User: The target is a RusA family crossover junction endodeoxyribonuclease from the Bacillus cereus group: MVRHFVVPGRAQAKQRPRLYRGVAYTPQATKDYEAKMRNEYVEAYENEDPLQGDLTVTVRVYFNKKNHGDLDNYVKTLDGLNKVAWVDDKQIKEIHAFLVIDKTVEERMEITISPLQ

The starting nanobody, numbered sequentially along its chain, is: QVQLVESGGGLVQAGGSLRLSCAASRRGVVILDIAWFRQAPGKEREFVAKINVALGTTTYGDSVKGRFTISRDKGKNTVYLQMDSLKPEDTAVYYCAADVNNDDGVSEKDFDYWGQGTQVTVSS

Predicted structure:
Amino acid sequence: MVRHFVVPGRAQAKQRPRLYRGVAYTPQATKDYEAKMRNEYVEAYENEDPLQGDLTVTVRVYFNKKNHGDLDNYVKTLDGLNKVAWVDDKQIKEIHAFLVIDKTVEERMEITISPLQ
Amino acid sequence: QVQLVESGGGLVQAGGSLRLSCAASRRGVVILDIAWFRQAPGKEREFVAKINVALGTTTYGDSVKGRFTISRDKGKNTVYLQMDSLKPEDTAVYYCAADVNNDDGVSEKDFDYWGQGTQVTVSS
Repeated sequence: MVRHFVVPGRAQAKQRPRLYRGVAYTPQATKDYEAKMRNEYVEAYENEDPLQGDLTVTVRVYFNKKNHGDLDNYVKTLDGLNKVAWVDDKQIKEIHAFLVIDKTVEERMEITISPLQ
Repeated sequence: QVQLVESGGGLVQAGGSLRLSCAASRRGVVILDIAWFRQAPGKEREFVAKINVALGTTTYGDSVKGRFTISRDKGKNTVYLQMDSLKPEDTAVYYCAADVNNDDGVSEKDFDYWGQGTQVTVSS
């Protein structure tokens, strides 16, 4: 089954773990964005089971200015859907990702999850 | 915000059974895992069992494996701990805990929200 949802607002690139007093941690901005993504997904598909089988994911990240980060770091935020939208990240066999810059758009991330053909 | 309310504790004879409930309510936050921990007097809090809310997959502590079963009511965010073959050493305050930050683990630090606990007492 195809599932589609939108995360409104400016996307947050997934940050690398940082060290504090020798202990690695994930920065809060990364955790907050992944939590936001989970909330939007669950609101759209609250009663649906996690997807089974091999998947393809399409991601469109919209910015209205050229001051965005690297596309691959936005794609990594999909880790936040692990064990929620699908059983295991290993199910994702294809990712199609697009960075869209257009002065007239609402900044957002659009995510479509489909069975692999 | 997450609120967790435990119920079902009480006094039971050794060999008996109890079923604990954890009623979870949330606002603006997705709960990933719900776990049970327990703490006996004078001891550190011990992991008992964990369930992934979406998948239903479970993890058990070694001391309860085979005797306790964690389960969920899939649409209501209620998690249960069925405790069978109870022993006096199972006597403790049982706490429900929730992970909302994808901290995959079974340590106390991996859980962000905690209930107030329910007492389980197993008499010999």

Advisor: All structures and binding outcomes here are predictions, with no measurements behind them.

User: The first mutant combines R26G, G28Y, V29I and D104Q. Binder Arg26, Gly28 and Val29 graze target Asn39, Arg26 also grazes Val42, and Asp104 forms a salt bridge with target Lys83. Does binding strengthen or weaken?

Advisor: It is predicted to weaken, with no reliable pose. Losing the salt bridge may contribute, but the four edits cannot be separated.

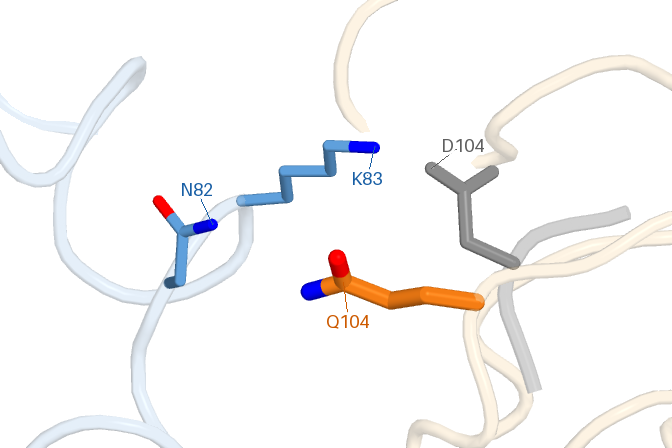
D104Q beside target Asn82 and Lys83, with the old side chain gray, the new one orange and target residues blue. These views use one predicted model apiece and draw its polar contacts as dashes; the text follows the consensus of the predictions, so the two can differ.

User: Binder Val100 hydrogen-bonds through its backbone to target Arg38. Is V100Y likely to hurt?

Advisor: Yes, predicted binding suffers, and the binder's placement is uncertain. The ring may be too bulky to keep that backbone near Arg38.

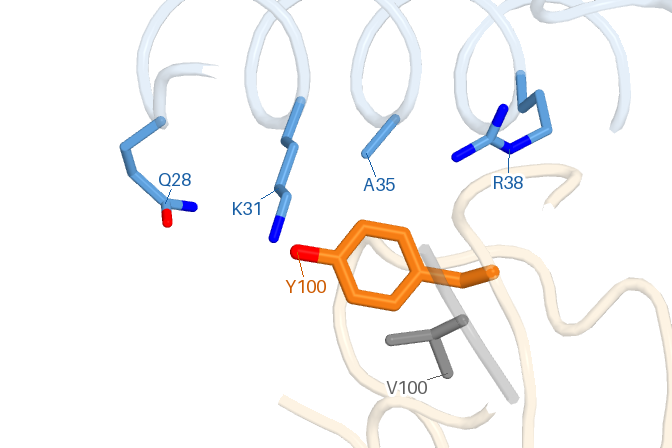
V100Y with target Lys31, Ala35 and Arg38.

User: Binder Leu55 rests against target Pro50, Lys83 and Val87. Does L55D improve binding?

Advisor: No, modelled binding is worse, with no dependable pose. This largely nonpolar patch probably cannot repay the cost of stripping water from a carboxylate.

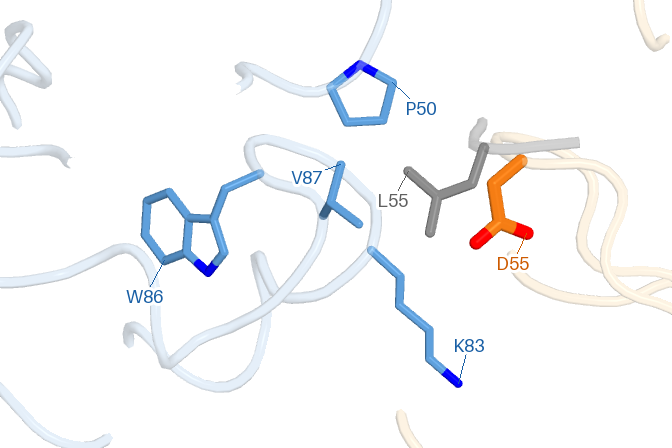
L55D with target Pro50, Lys83 and Val87.

User: Besides the Leu55 and Asp104 contacts, binder Asn102 brushes target Arg38 and Asp79, and Asp103 brushes target Lys31. How do L55E, N102D, D103E and D104S together alter recognition?

Advisor: Predicted recognition worsens sharply, and no clear pose emerges. Charging the nonpolar contact while removing a salt bridge may compound the damage.

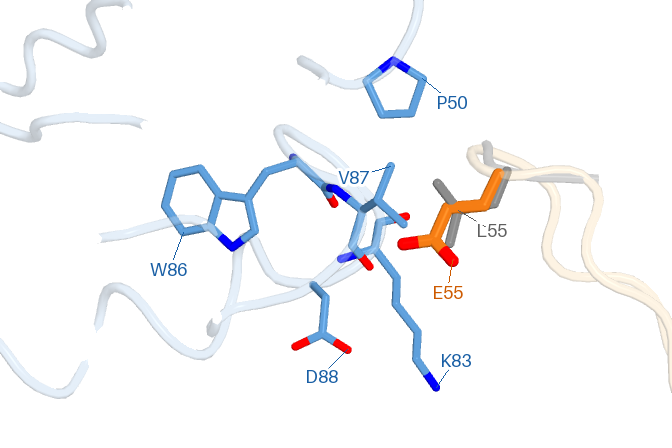
L55E laid onto the earlier design's pose, near target Pro50, Lys83 and Val87.

User: Back at the binder's backbone bond to target Arg38, in which direction does V100T push binding?

Advisor: Predicted binding stays about level, so valine remains. Threonine keeps the bond, probably because it has much the same branched shape.

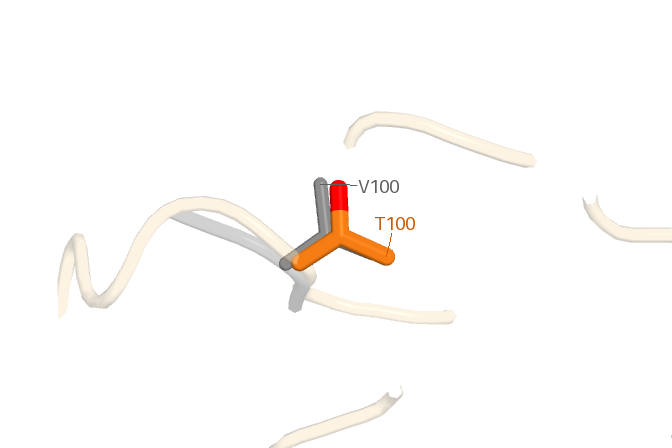
V100T, with no target residue close enough to draw.

User: Binder Val30 sits against Arg38, Asn39 and Val42 on a target helix. Is binding lost with V30W?

Advisor: Yes, computed binding declines, leaving the pose unresolved. Tryptophan's double ring may be hard to fit against this helix.

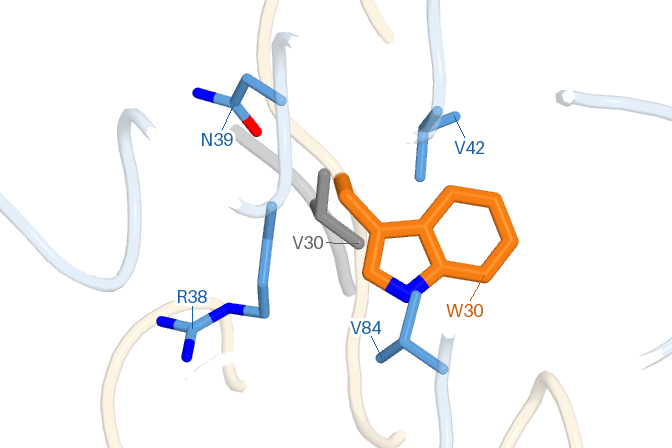
V30W with target Arg38, Asn39, Val42 and Val84.

User: Binder Leu32 leans on target Arg38. Does L32Y strengthen or weaken binding?

Advisor: It is predicted to weaken it greatly. No trustworthy pose shows why, though space here may be too tight for a ring.

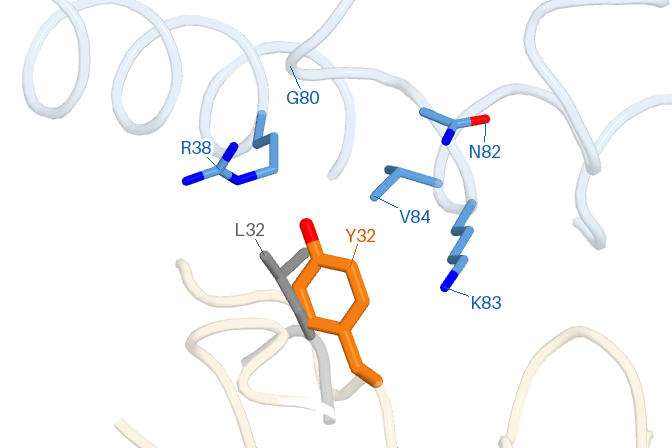
L32Y with target Arg38, Lys83 and Val84.

User: V30Y, V100Q, N102D and D104E change three binder residues near target Arg38 and the bridge to target Lys83. Are they likely to hurt?

Advisor: Yes, the predicted loss is large, with no settled pose. Three side chains grow, which might crowd the interface, but none can be singled out.

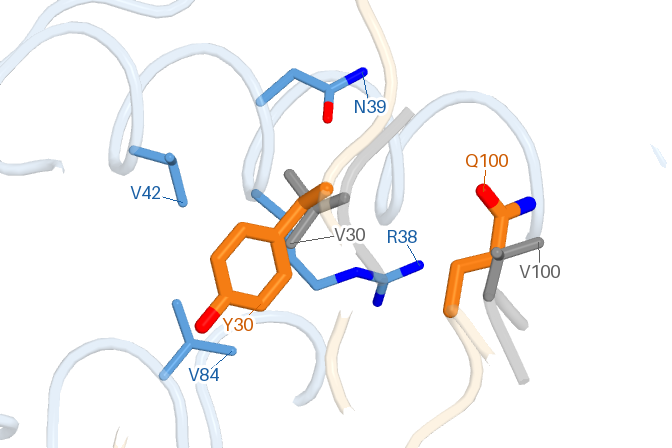
V30Y and V100Q with target Arg38, Asn39 and Val42.

User: Does L55E alone, replacing the leucine against target Pro50, Lys83 and Val87, improve binding?

Advisor: No, it is expected to bind worse, and its contacts are uncertain. Both acids now fare poorly, which points to charge more than length, despite the nearby lysine.

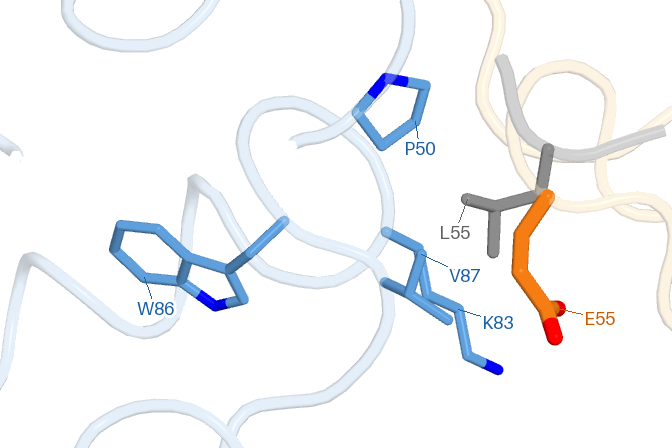
L55E with target Pro50, Lys83 and Val87.

User: Binder Val30 and Leu32 share target Arg38, while Asp103 and Asp104 meet target Lys31 and Lys83. How do V30E, L32W, D103E and D104E alter recognition?

Advisor: Modelled recognition becomes far worse, without a convincing pose. Tryptophan at 32 may crowd the site, as suspected for tyrosine, though any of the edits could contribute.

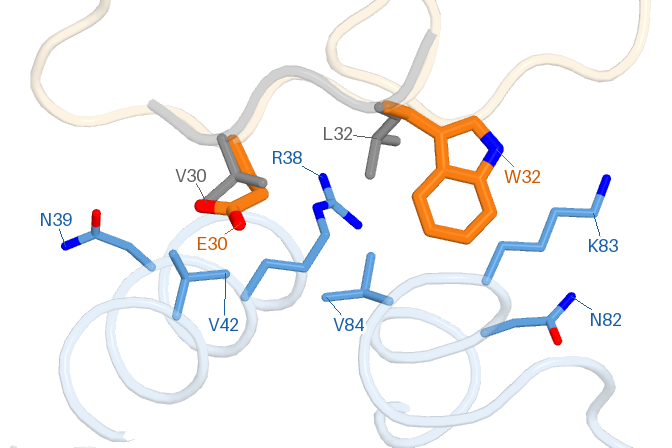
V30E and L32W laid onto the earlier design's pose, near target Arg38, Val42 and Val84.

User: The starting sequence is still the best design so far. In which direction does L32T, shortening the leucine against target Arg38, push binding?

Advisor: Upward in the predictions, making this the best design so far. Thr32 still touches Arg38, and binder Asn102 gains a hydrogen bond to the backbone of target Asn82. A smaller side chain may let the neighbouring CDR3 loop settle closer.

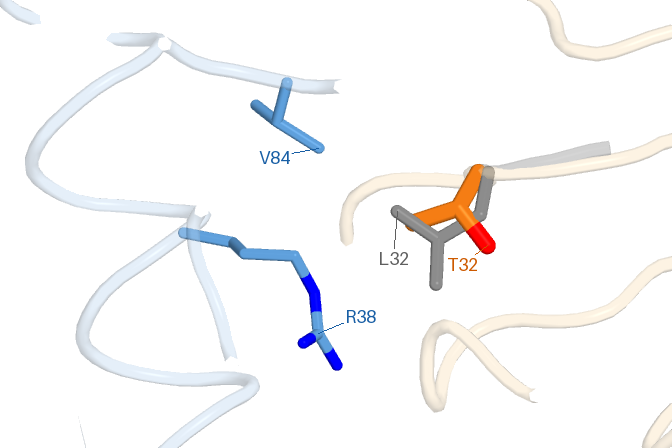
L32T with target Arg38 and Val84.

User: With Thr32 carried forward, is binding lost when V30Y replaces the valine against target Arg38, Asn39 and Val42?

Advisor: No, predicted binding is roughly preserved, though the edit is not kept. Tyr30 lies against target Val42 and Val84, apparently trading one set of contacts for a comparable one.

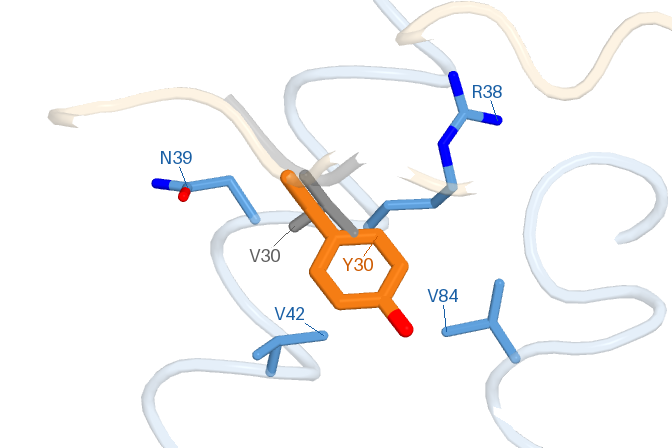
V30Y with target Arg38, Asn39, Val42 and Val84.

User: T32S trims the threonine touching target Arg38. Does that strengthen or weaken binding?

Advisor: It is predicted to weaken it severely, leaving no reliable pose. Serine lacks only a methyl group, suggesting that this position needs some nonpolar bulk.

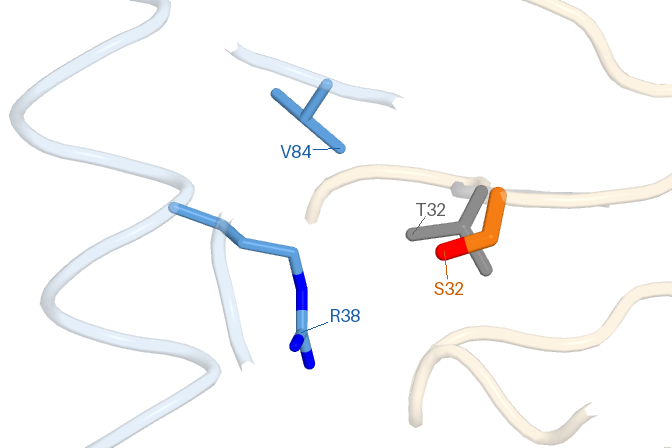
T32S with target Arg38 and Val84.

User: Binder Val30 meets the target helix at Arg38, Asn52 skims target Lys83, and Leu55 and Asp104 engage that same lysine. Are V30T, N52R, L55H and D104I likely to hurt?

Advisor: Yes, computed binding falls steeply, and the pose is unclear. Adding arginine while removing an acid near Lys83 could be electrostatically costly, although neither edit is isolated.

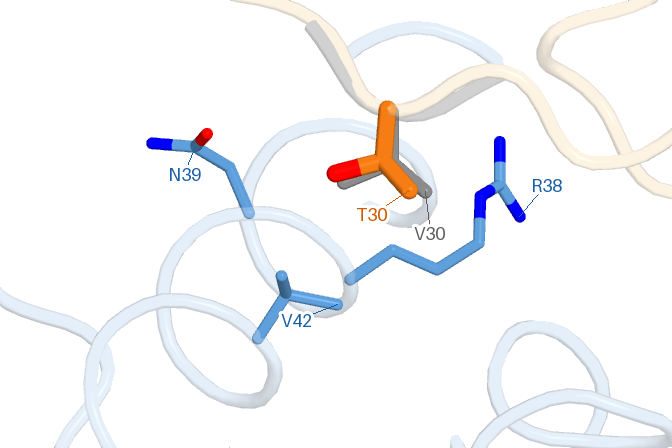
V30T laid onto the earlier design's pose, near target Arg38, Asn39 and Val42.

User: Binder Thr32 and Val100 contact target Arg38, Leu55 covers the target's Pro50 patch, and Asn102 bonds to the target backbone at Gly80 and Asn82. Do T32E, L55N, V100Q and N102Q improve binding?

Advisor: No, predicted binding is far worse, with no firm placement. Together they may disturb both nonpolar packing and hydrogen-bond spacing.

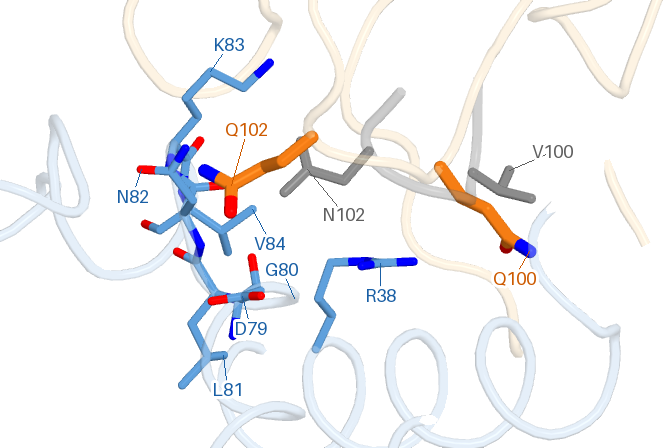
N102Q and V100Q laid onto the earlier design's pose, near target Arg38, Gly80 and Asn82.

User: How does T32V, swapping a hydroxyl for a methyl in the residue against target Arg38, alter recognition?

Advisor: Modelled recognition is essentially unchanged, so Thr32 stays. Valine also rests on Arg38, suggesting that the compact branched shape matters more than the hydroxyl.

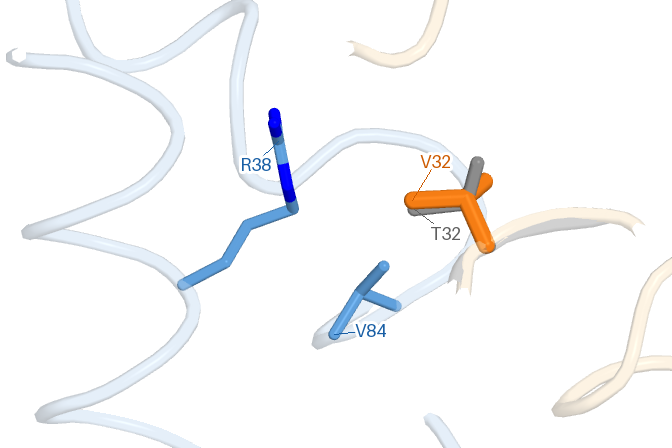
T32V with target Arg38 and Val84.

User: Next come T32V, A54R, L55A and D103S. Binder Thr32 touches target Arg38, and Leu55 covers target Pro50, Lys83 and Val87. Binder Ala54 grazes target Pro50, Lys83 and Val84, and Asp103 just reaches that lysine. Which way does binding move?

Advisor: Upward, as predicted, and all four edits enter the best design so far. Arg54 hydrogen-bonds to the target backbone at Tyr45, Glu48 and Val84 and lies against Pro50 and Val84. Val32 shifts onto target Lys83 and Val84, Ala55 only brushes Pro50, and Ser103 has no lasting contact.

Elsewhere, the backbone of binder Gly28 bonds to target Asn39, and binder Asp33 forms a salt bridge with Lys83, although binder Lys50 brings a like charge close. Arginine suits backbone carbonyls because it offers several hydrogen-bond donors, and alanine may make room for it, but the gain belongs to the combination.

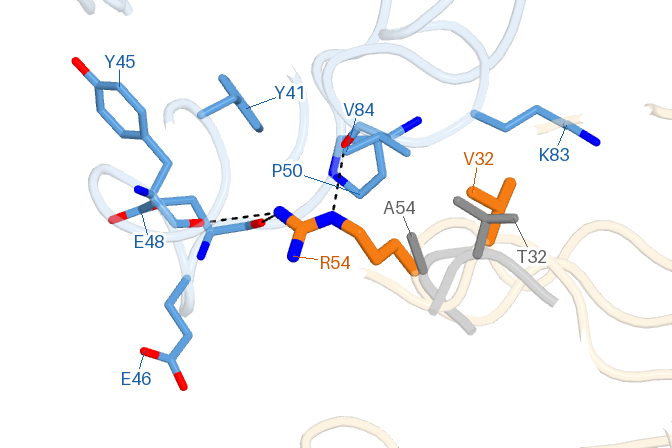
A54R and T32V with target Tyr45, Glu48, Pro50, Lys83 and Val84.

User: Binder Asn52 now presses on target Lys83 and hydrogen-bonds to its backbone. Is binding lost with N52A?

Advisor: No, predicted binding improves, and the edit is kept. Ala52 still touches Lys83, and binder Ala55 joins it. The backbone bond goes, as do binder Asn102's hydrogen bond to Lys83 and Arg54's contact with target Pro50. A smaller residue may allow a closer fit, but the contacts alone do not explain the gain.

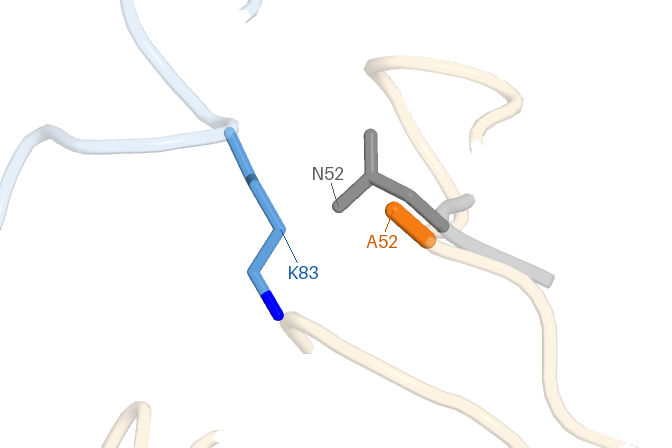
N52A with target Lys83.

User: Which design is best overall?

Advisor: The one carrying L32V, N52A, A54R, L55A and D103S, predicted to bind far better than the start and with a confidently modelled interface: QVQLVESGGGLVQAGGSLRLSCAASRRGVVIVDIAWFRQAPGKEREFVAKIAVRAGTTTYGDSVKGRFTISRDKGKNTVYLQMDSLKPEDTAVYYCAADVNNSDGVSEKDFDYWGQGTQVTVSS

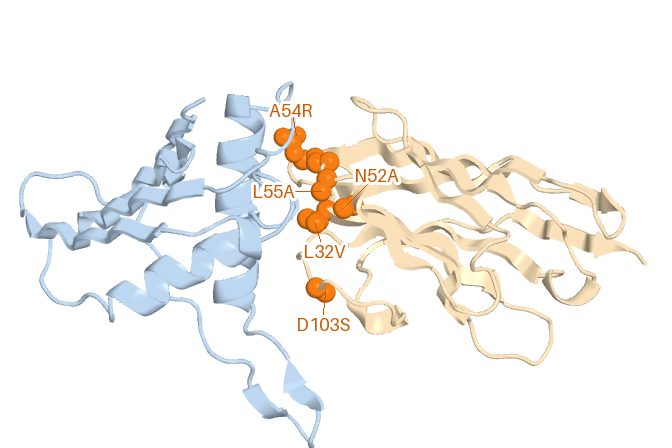
The final complex, with the target pale blue, the binder pale orange and side chains that differ from the start as orange spheres.

User: What does this target want from a binder?

Advisor: The predictions favor compact side chains around target Arg38, Lys83 and Val84. Binder position 32 does best with valine or threonine. Valine serves at 30 and 100, with threonine tolerated at 100 and tyrosine at 30 alongside Thr32. Alanine is favored at 52, and arginine at 54, reaching the target backbone, is supported as part of a combination that includes alanine at 55.

Polar contacts surround this packing. Binder Asp33 and Asp104 pair with target Lys83, and binder Lys74 with target Asp49. Binder Asn102 bonds to the backbone of target Asn82, while the binder's backbone holds target Asn39 from positions 28 and 30 and Arg38 from 100.

The predictions disfavor acids at 55, tyrosine at 32 or 100, serine at 32 and, at least alongside Leu32, tryptophan at 30. Every mutant replacing Asn102 or Asp104 also fares worse, though always with other edits, so keeping both is the cautious choice.